The target is a MarR family winged helix-turn-helix transcriptional regulator from Actinomycetes.

Target sequence: MPTQQPQNLASPVATQPLNSAEERLWRSLQKLLVALPRALDEDLLRSTGLSLTQYIVLAHLSEAEGNRLRMTDLAAATALSASRITRLVETLRVQGLAVKRPHLTDARGYMAVLTEAGRQRLVGAYPAHLASARRRVMDQLDPALVHRLAEELQAVADPLLSRCQASPDPCEKSSVYGEVPTNSSNWPTPT

Starting binder sequence: SRQERLNLYEKQFKPQFPDLMRRMYGKAGKKPPSPEEYRRDYLTAADGHIKYLLLNDGEKYGYNDEDAKELMKMLKEELEKNQ

In silico complex, binder last:
Amino acid sequence: MPTQQPQNLASPVATQPLNSAEERLWRSLQKLLVALPRALDEDLLRSTGLSLTQYIVLAHLSEAEGNRLRMTDLAAATALSASRITRLVETLRVQGLAVKRPHLTDARGYMAVLTEAGRQRLVGAYPAHLASARRRVMDQLDPALVHRLAEELQAVADPLLSRCQASPDPCEKSSVYGEVPTNSSNWPTPT
Amino acid sequence: SRQERLNLYEKQFKPQFPDLMRRMYGKAGKKPPSPEEYRRDYLTAADGHIKYLLLNDGEKYGYNDEDAKELMKMLKEELEKNQ
């Protein structure tokens, strides 16, 4: 009975331990993933009354043609689940910062559409968010290393983001269709 | 000092606003803002920056509400020159 299970999909391959430099990098990254969004969120809430995720959604809508995106495209651009995007857009709708409209060519799809009030909120919040990114991140770095750091972080992030592309629930399913255009920004940049 | 604050604001805000406009309006297919929309966005962004300075840097630099009013007046005058 060849119950060797062909499904030991992960053959027990010896995985190399992280060396000391790799371990320091890994631990620092884990701290950043928790602490940085929290700090940016605090800064934005204090100065503008927007949460970080609200700001990011408004920014993506403002950059899109017609100031609108399909809900599924917004989820992909933000790397947030469809359910989180639905709740977030509803919060913005209650605040008058966004509306939902049926998609013109897909009767079951919805567009998130930035309102004028939402656009003005984003415009007024941009200076505070940029100042926060500078204070929390850019001012802490050696300027000579920023270009190199951007390249290396992008190399790590790009494969992760492509796994969320083209799914009705982009981050909940294994993606066979996985390419995401990387030209959208989740953060304001001074470029 | 007061002058240091004005210089810092000009060094930070003046380059930032064109960058924001490029992000919001610079993609192919987007219509550029009307002069009225541009003016409104400029003043809105300036107000946001000034509010940020008051809340986060005001005591450090001795920045108060009167300084904020004066800076806003200066920025409105600069905006009129660009029209």

All structures and outcomes here are computed predictions, and none has been confirmed by experiment.

What does L20M/T44Y do to the starting binder?

Prediction: It binds more weakly in the model, so the starting design remains the current lead. In the binder's first helix, Met20 keeps target Tyr126 but trades Val123 for Pro127 and Leu130. In the second, Tyr44 adds a hydrogen bond to target Gln120. The binder shifts and its Asp19 loses a hydrogen bond to target Tyr126, which may help offset the gains.

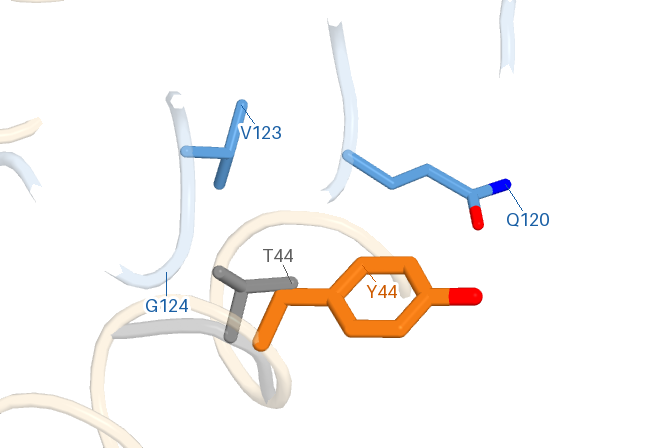
T44Y near target Gln120 and Val123, with the old binder overlaid on the new pose, the old side chain gray, the new orange and target residues blue. Here and below, any dashes link polar atoms that lie close in one sampled model; only those that persist from model to model count as bonds in the text.

How does D41S/Y52K, in the second helix, fare?

Prediction: It is strongly disfavored by the calculation, which finds no reliable binding arrangement. Binder Asp41 had paired with target Arg119 and touched Val123, while binder Tyr52 covered target Ala128 and Ala131. Serine and lysine may suit these nonpolar side chains poorly.

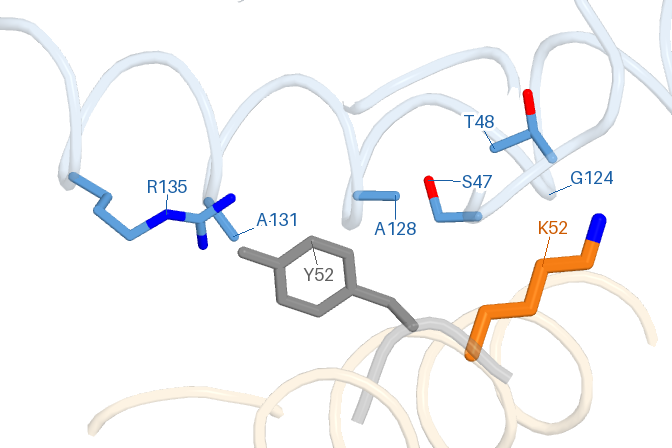
Y52K near target Ala128, Ala131 and Arg135.

What follows from R40K/D41V/H49Y/D67M?

Prediction: This is a better predicted binder and becomes the current lead. Binder Val41 gives up the salt bridge to target Arg119 but stays against Val123, plausibly a better match for a nonpolar side chain. Binder Lys40 preserves the salt bridge to target Glu116, and binder Tyr49 still rests on target Pro127. Met67, in the binder's third helix, makes no lasting contact. The pose also shifts, and no single swap can take the credit.

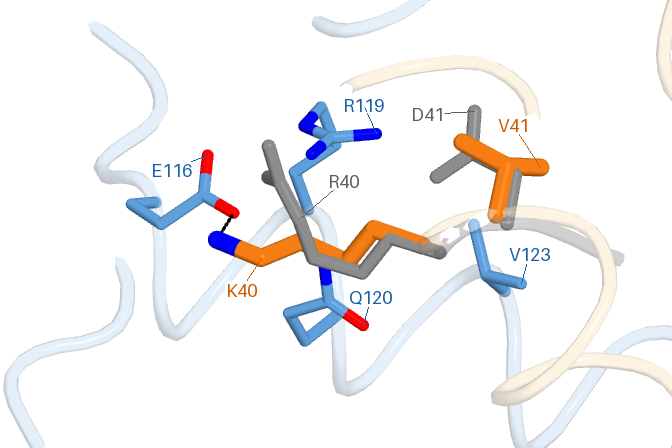
R40K/D41V near target Glu116, Arg119 and Val123, with the old binder overlaid on the new pose.

What happens when Q16Y/E37D is added?

Prediction: Binding is expected to be much weaker. Binder Tyr16 adds target Tyr126 to glutamine's contacts with Pro127 and Leu130. However, binder Asp37 loses the salt bridge that glutamate made to target Arg119, perhaps because it is one carbon shorter, and the binder moves.

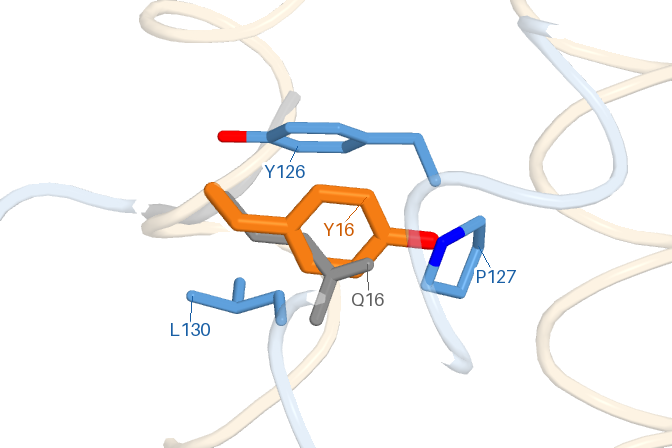
Q16Y beside target Tyr126, Pro127 and Leu130.

How does the first helix respond to Q16E/L20V?

Prediction: The result is a far poorer predicted binder that cannot be placed with confidence. Binder Gln16 had lain against target Pro127 and Leu130, and binder Leu20 against target Tyr126. A new charge and a shorter side chain probably fit this hydrophobic patch badly.

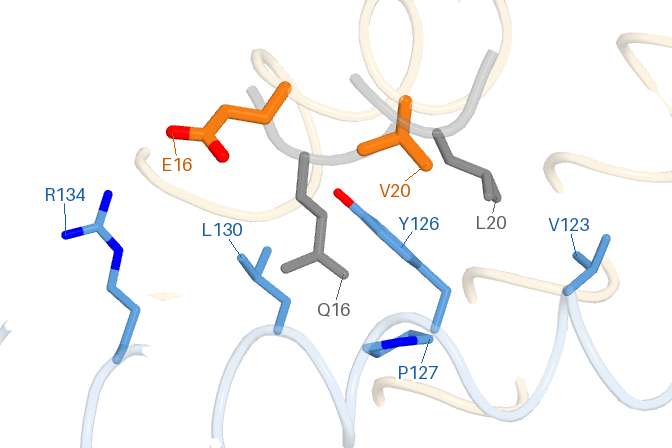
Q16E/L20V, overlaid on the earlier pose, near target Val123, Tyr126 and Leu130.

What is the effect of Q16Y/Y52T?

Prediction: The calculation disfavors it. Binder Tyr16 exchanges target Leu130 for Tyr126. Binder Thr52 leaves target Ala131 but touches Pro127 and hydrogen bonds to the Ala128 backbone. Nearby, binder Asn56 loses hydrogen bonds to target Arg46 and Ser47, a possible part of the cost.

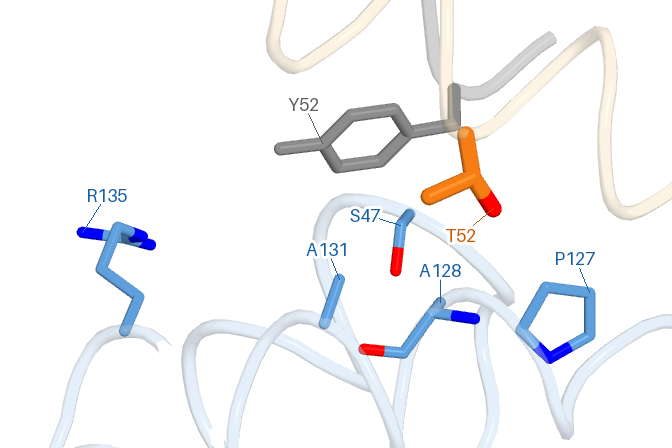
Y52T near target Pro127, Ala128 and Ala131.

How does R23H/S34T/Y38F/V41I compare with the current lead?

Prediction: It is predicted to bind much more weakly. Binder His23 hydrogen bonds to target Glu63, which arginine only grazed, and binder Phe38 extends from target Pro190 to Pro188 and Thr189. Binder Ile41 keeps target Val123, while Thr34, in a binder loop, stays clear. Binder Lys30 and Thr44 lose contact with target Ala64 and Gln120, respectively, but the contacts do not readily explain so large a drop.

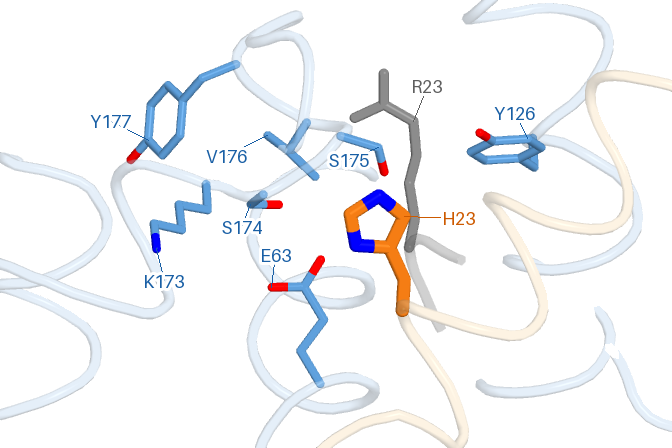
R23H near target Glu63, Tyr126 and Tyr177.

What comes of G29R/E37Y?

Prediction: This step is heavily disfavored by the calculation. Arg29, in the binder's loop, finds no steady partner. Binder Tyr37 replaces the salt bridge to target Arg119 with hydrogen bonds to Glu116 and Gln120. The pose changes, and binder Lys30 loses its hydrogen bonds to the target backbone at Ser62 and Ala64. The new bonds apparently do not compensate.

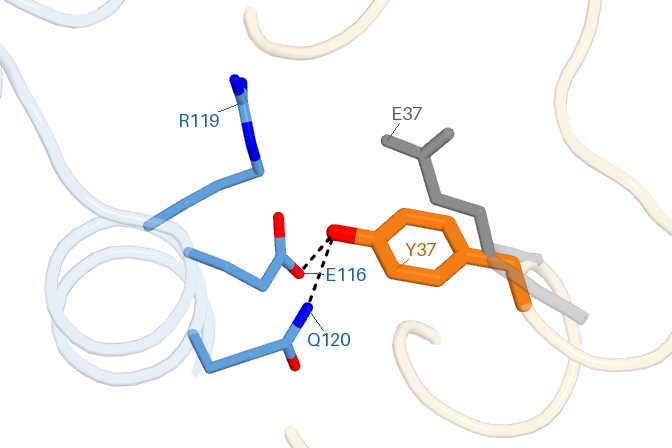
E37Y beside target Glu116, Arg119 and Gln120.

What does S1G/E10V do?

Prediction: The design is predicted to bind more tightly, and both swaps carry forward. Neither position, at the binder's tip or in its first helix, touches the target steadily before or after. Binder Asn56 even loses a hydrogen bond to target Ser47, so the contacts leave the gain unexplained.

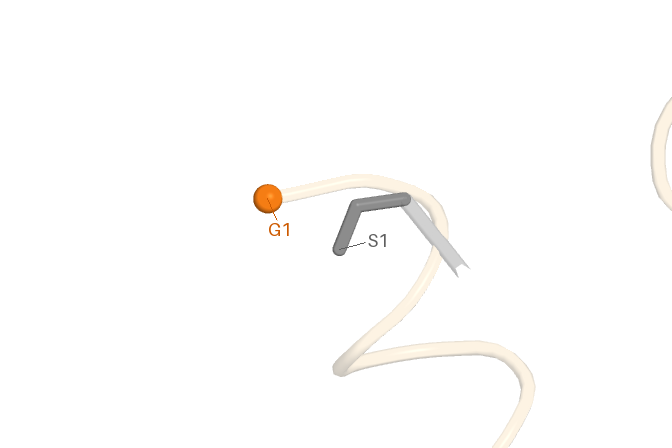
S1G, with the old binder overlaid on the new pose and no target residue close enough to draw.

How does R23P/A45L fare?

Prediction: Modelled binding is far weaker, with no dependable pose. Binder Arg23 had touched target Asn186 and Thr191, while binder Ala45 only brushed target Val123 and Pro127. Proline may disrupt the first helix, and leucine may crowd the interface.

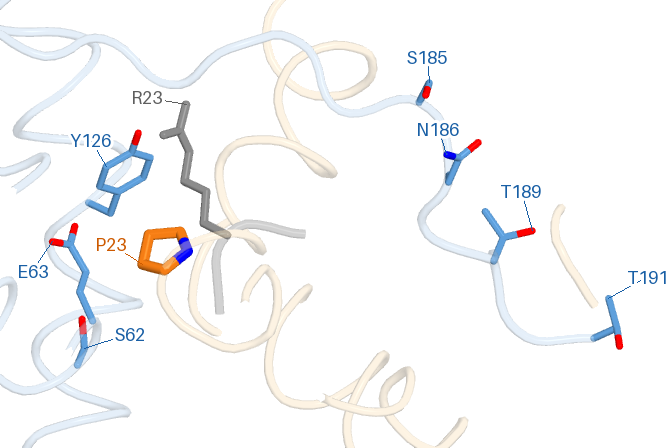
R23P near target Tyr126, Asn186 and Thr191.

What about Q16H/L55H?

Prediction: It gives a much poorer predicted binder. Binder His16 keeps target Leu130, and binder His55 keeps target Ser47 while adding a backbone hydrogen bond to Arg46. These largely preserved contacts do not account for the decline.

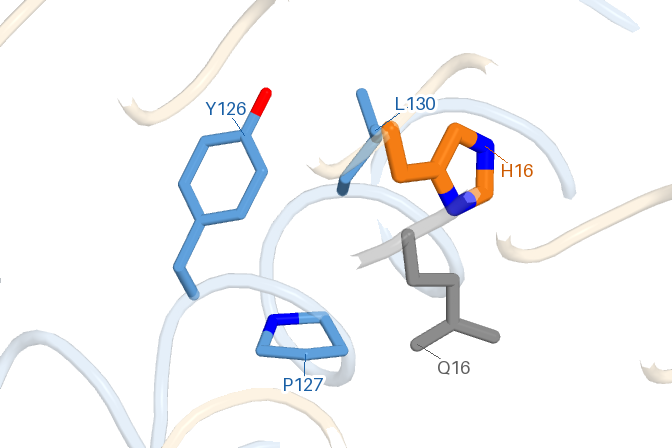
Q16H beside target Tyr126, Pro127 and Leu130.

Where does Q16M/Y25W leave the design?

Prediction: Computed binding is about the same, and the current lead stays. Binder Met16 spreads from target Leu130 onto Tyr126 and Pro127, while binder Trp25 leans on target Arg119 in place of tyrosine's hydrogen bond. Gains and losses may cancel.

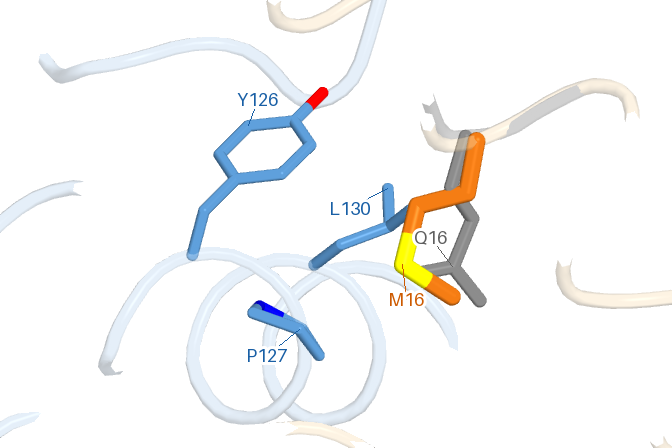
Q16M beside target Tyr126, Pro127 and Leu130.

What results from Q16A/D19N/L20D/R23H?

Prediction: The calculation strongly disfavors it and yields no trustworthy complex. These first-helix positions had contacted target Val123, Tyr126, Leu130, Asn186 and Thr191. Putting a charged aspartate where binder Leu20 met hydrophobic side chains is a plausible cause, though this step does not isolate it.

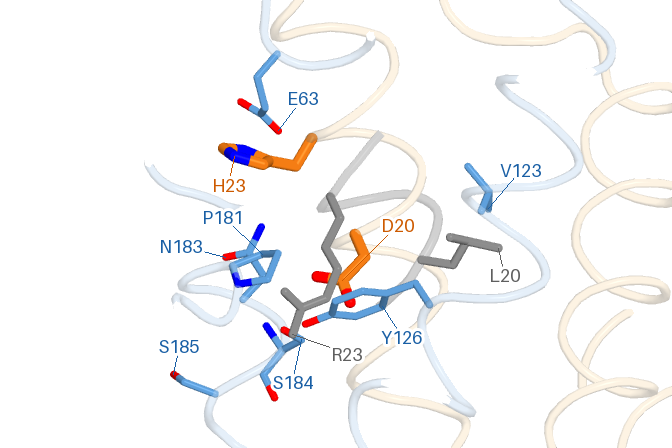
L20D/R23H near target Glu63, Val123 and Tyr126.

How does Y52T/L55E compare?

Prediction: Predicted binding is essentially unchanged, so neither swap is kept. Binder Thr52 again trades contact with target Ala131 for a hydrogen bond to the Ala128 backbone. Binder Glu55 leaves target Ser47 for a salt bridge with Arg46. The new polar contacts seem to balance the lost packing.

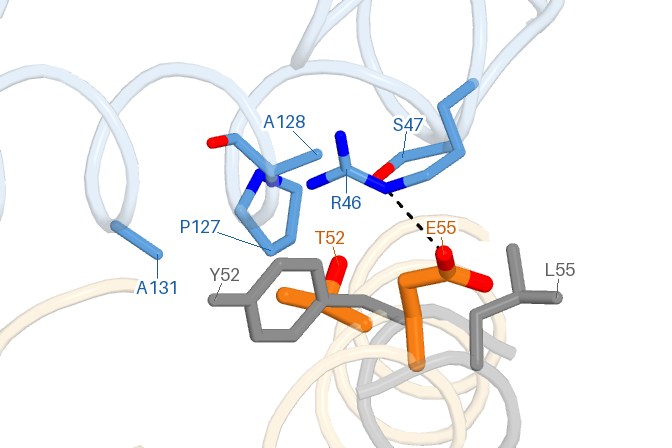
Y52T/L55E near target Arg46, Ser47 and Ala128.

What does V41L/Y52T do?

Prediction: It is favored by the calculation and becomes the current lead. Binder Leu41 reaches target Arg119 as well as Val123, and binder Thr52 hydrogen bonds to the backbone of target Ala128, although binder Lys40 loses its salt bridge to target Glu116. Since Y52T brought no gain in its other pairings, leucine's longer reach may matter, but neither swap is tested alone.

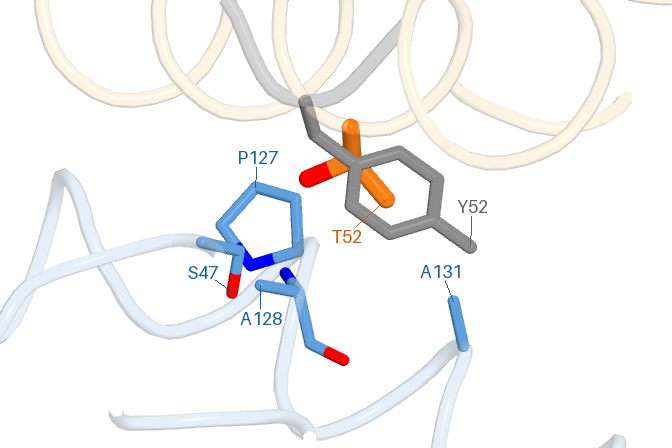
Y52T near target Pro127, Ala128 and Ala131.

What happens with L20A/L41K?

Prediction: The binder is expected to bind far more weakly, and its placement becomes uncertain. Both leucines had touched target Val123, with binder Leu20 also meeting target Tyr126. Alanine probably leaves a gap, and lysine may be repelled by target Arg119.

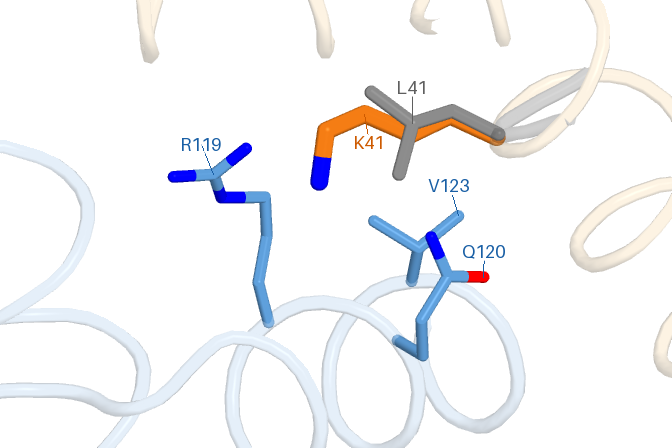
L41K, overlaid on the earlier pose, near target Arg119, Gln120 and Val123.

The best design overall carries S1G/E10V/R40K/D41L/H49Y/Y52T/D67M and is predicted to bind far more tightly than the starting one.

Final binder sequence: GRQERLNLYVKQFKPQFPDLMRRMYGKAGKKPPSPEEYRKLYLTAADGYIKTLLLNDGEKYGYNDEMAKELMKMLKEELEKNQ

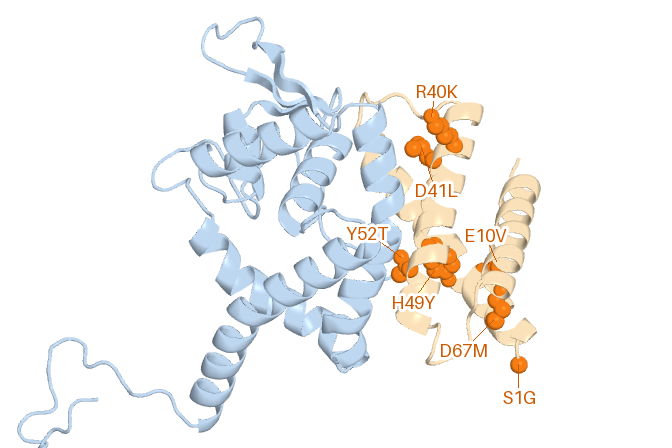
The final complex, with the target pale blue, the binder pale orange and side chains that differ from the start as orange spheres.

The predictions favor a binder that covers the target helix from Arg119 to Leu130 with mostly uncharged side chains. Hydrophobic binder residues Leu20, Met24 and Leu41 gather with Thr44 around target Val123, while binder Tyr49 and Gln16 lie on target Pro127 and Leu130, respectively. Hydrogen bonds border this core: binder Lys30 reaches target Ser62, Ala64 and Asn67, binder Asp19 and Arg23 reach target Thr189, and binder Thr52 meets the backbone of target Ala128.

Because swaps always come in groups, the cautions are inferences. The predictions disfavor designs that shrink or charge binder position 20, put lysine at 41 or 52, place proline in the first helix, or replace binder Glu37. Extra contacts alone do not ensure tighter predicted binding.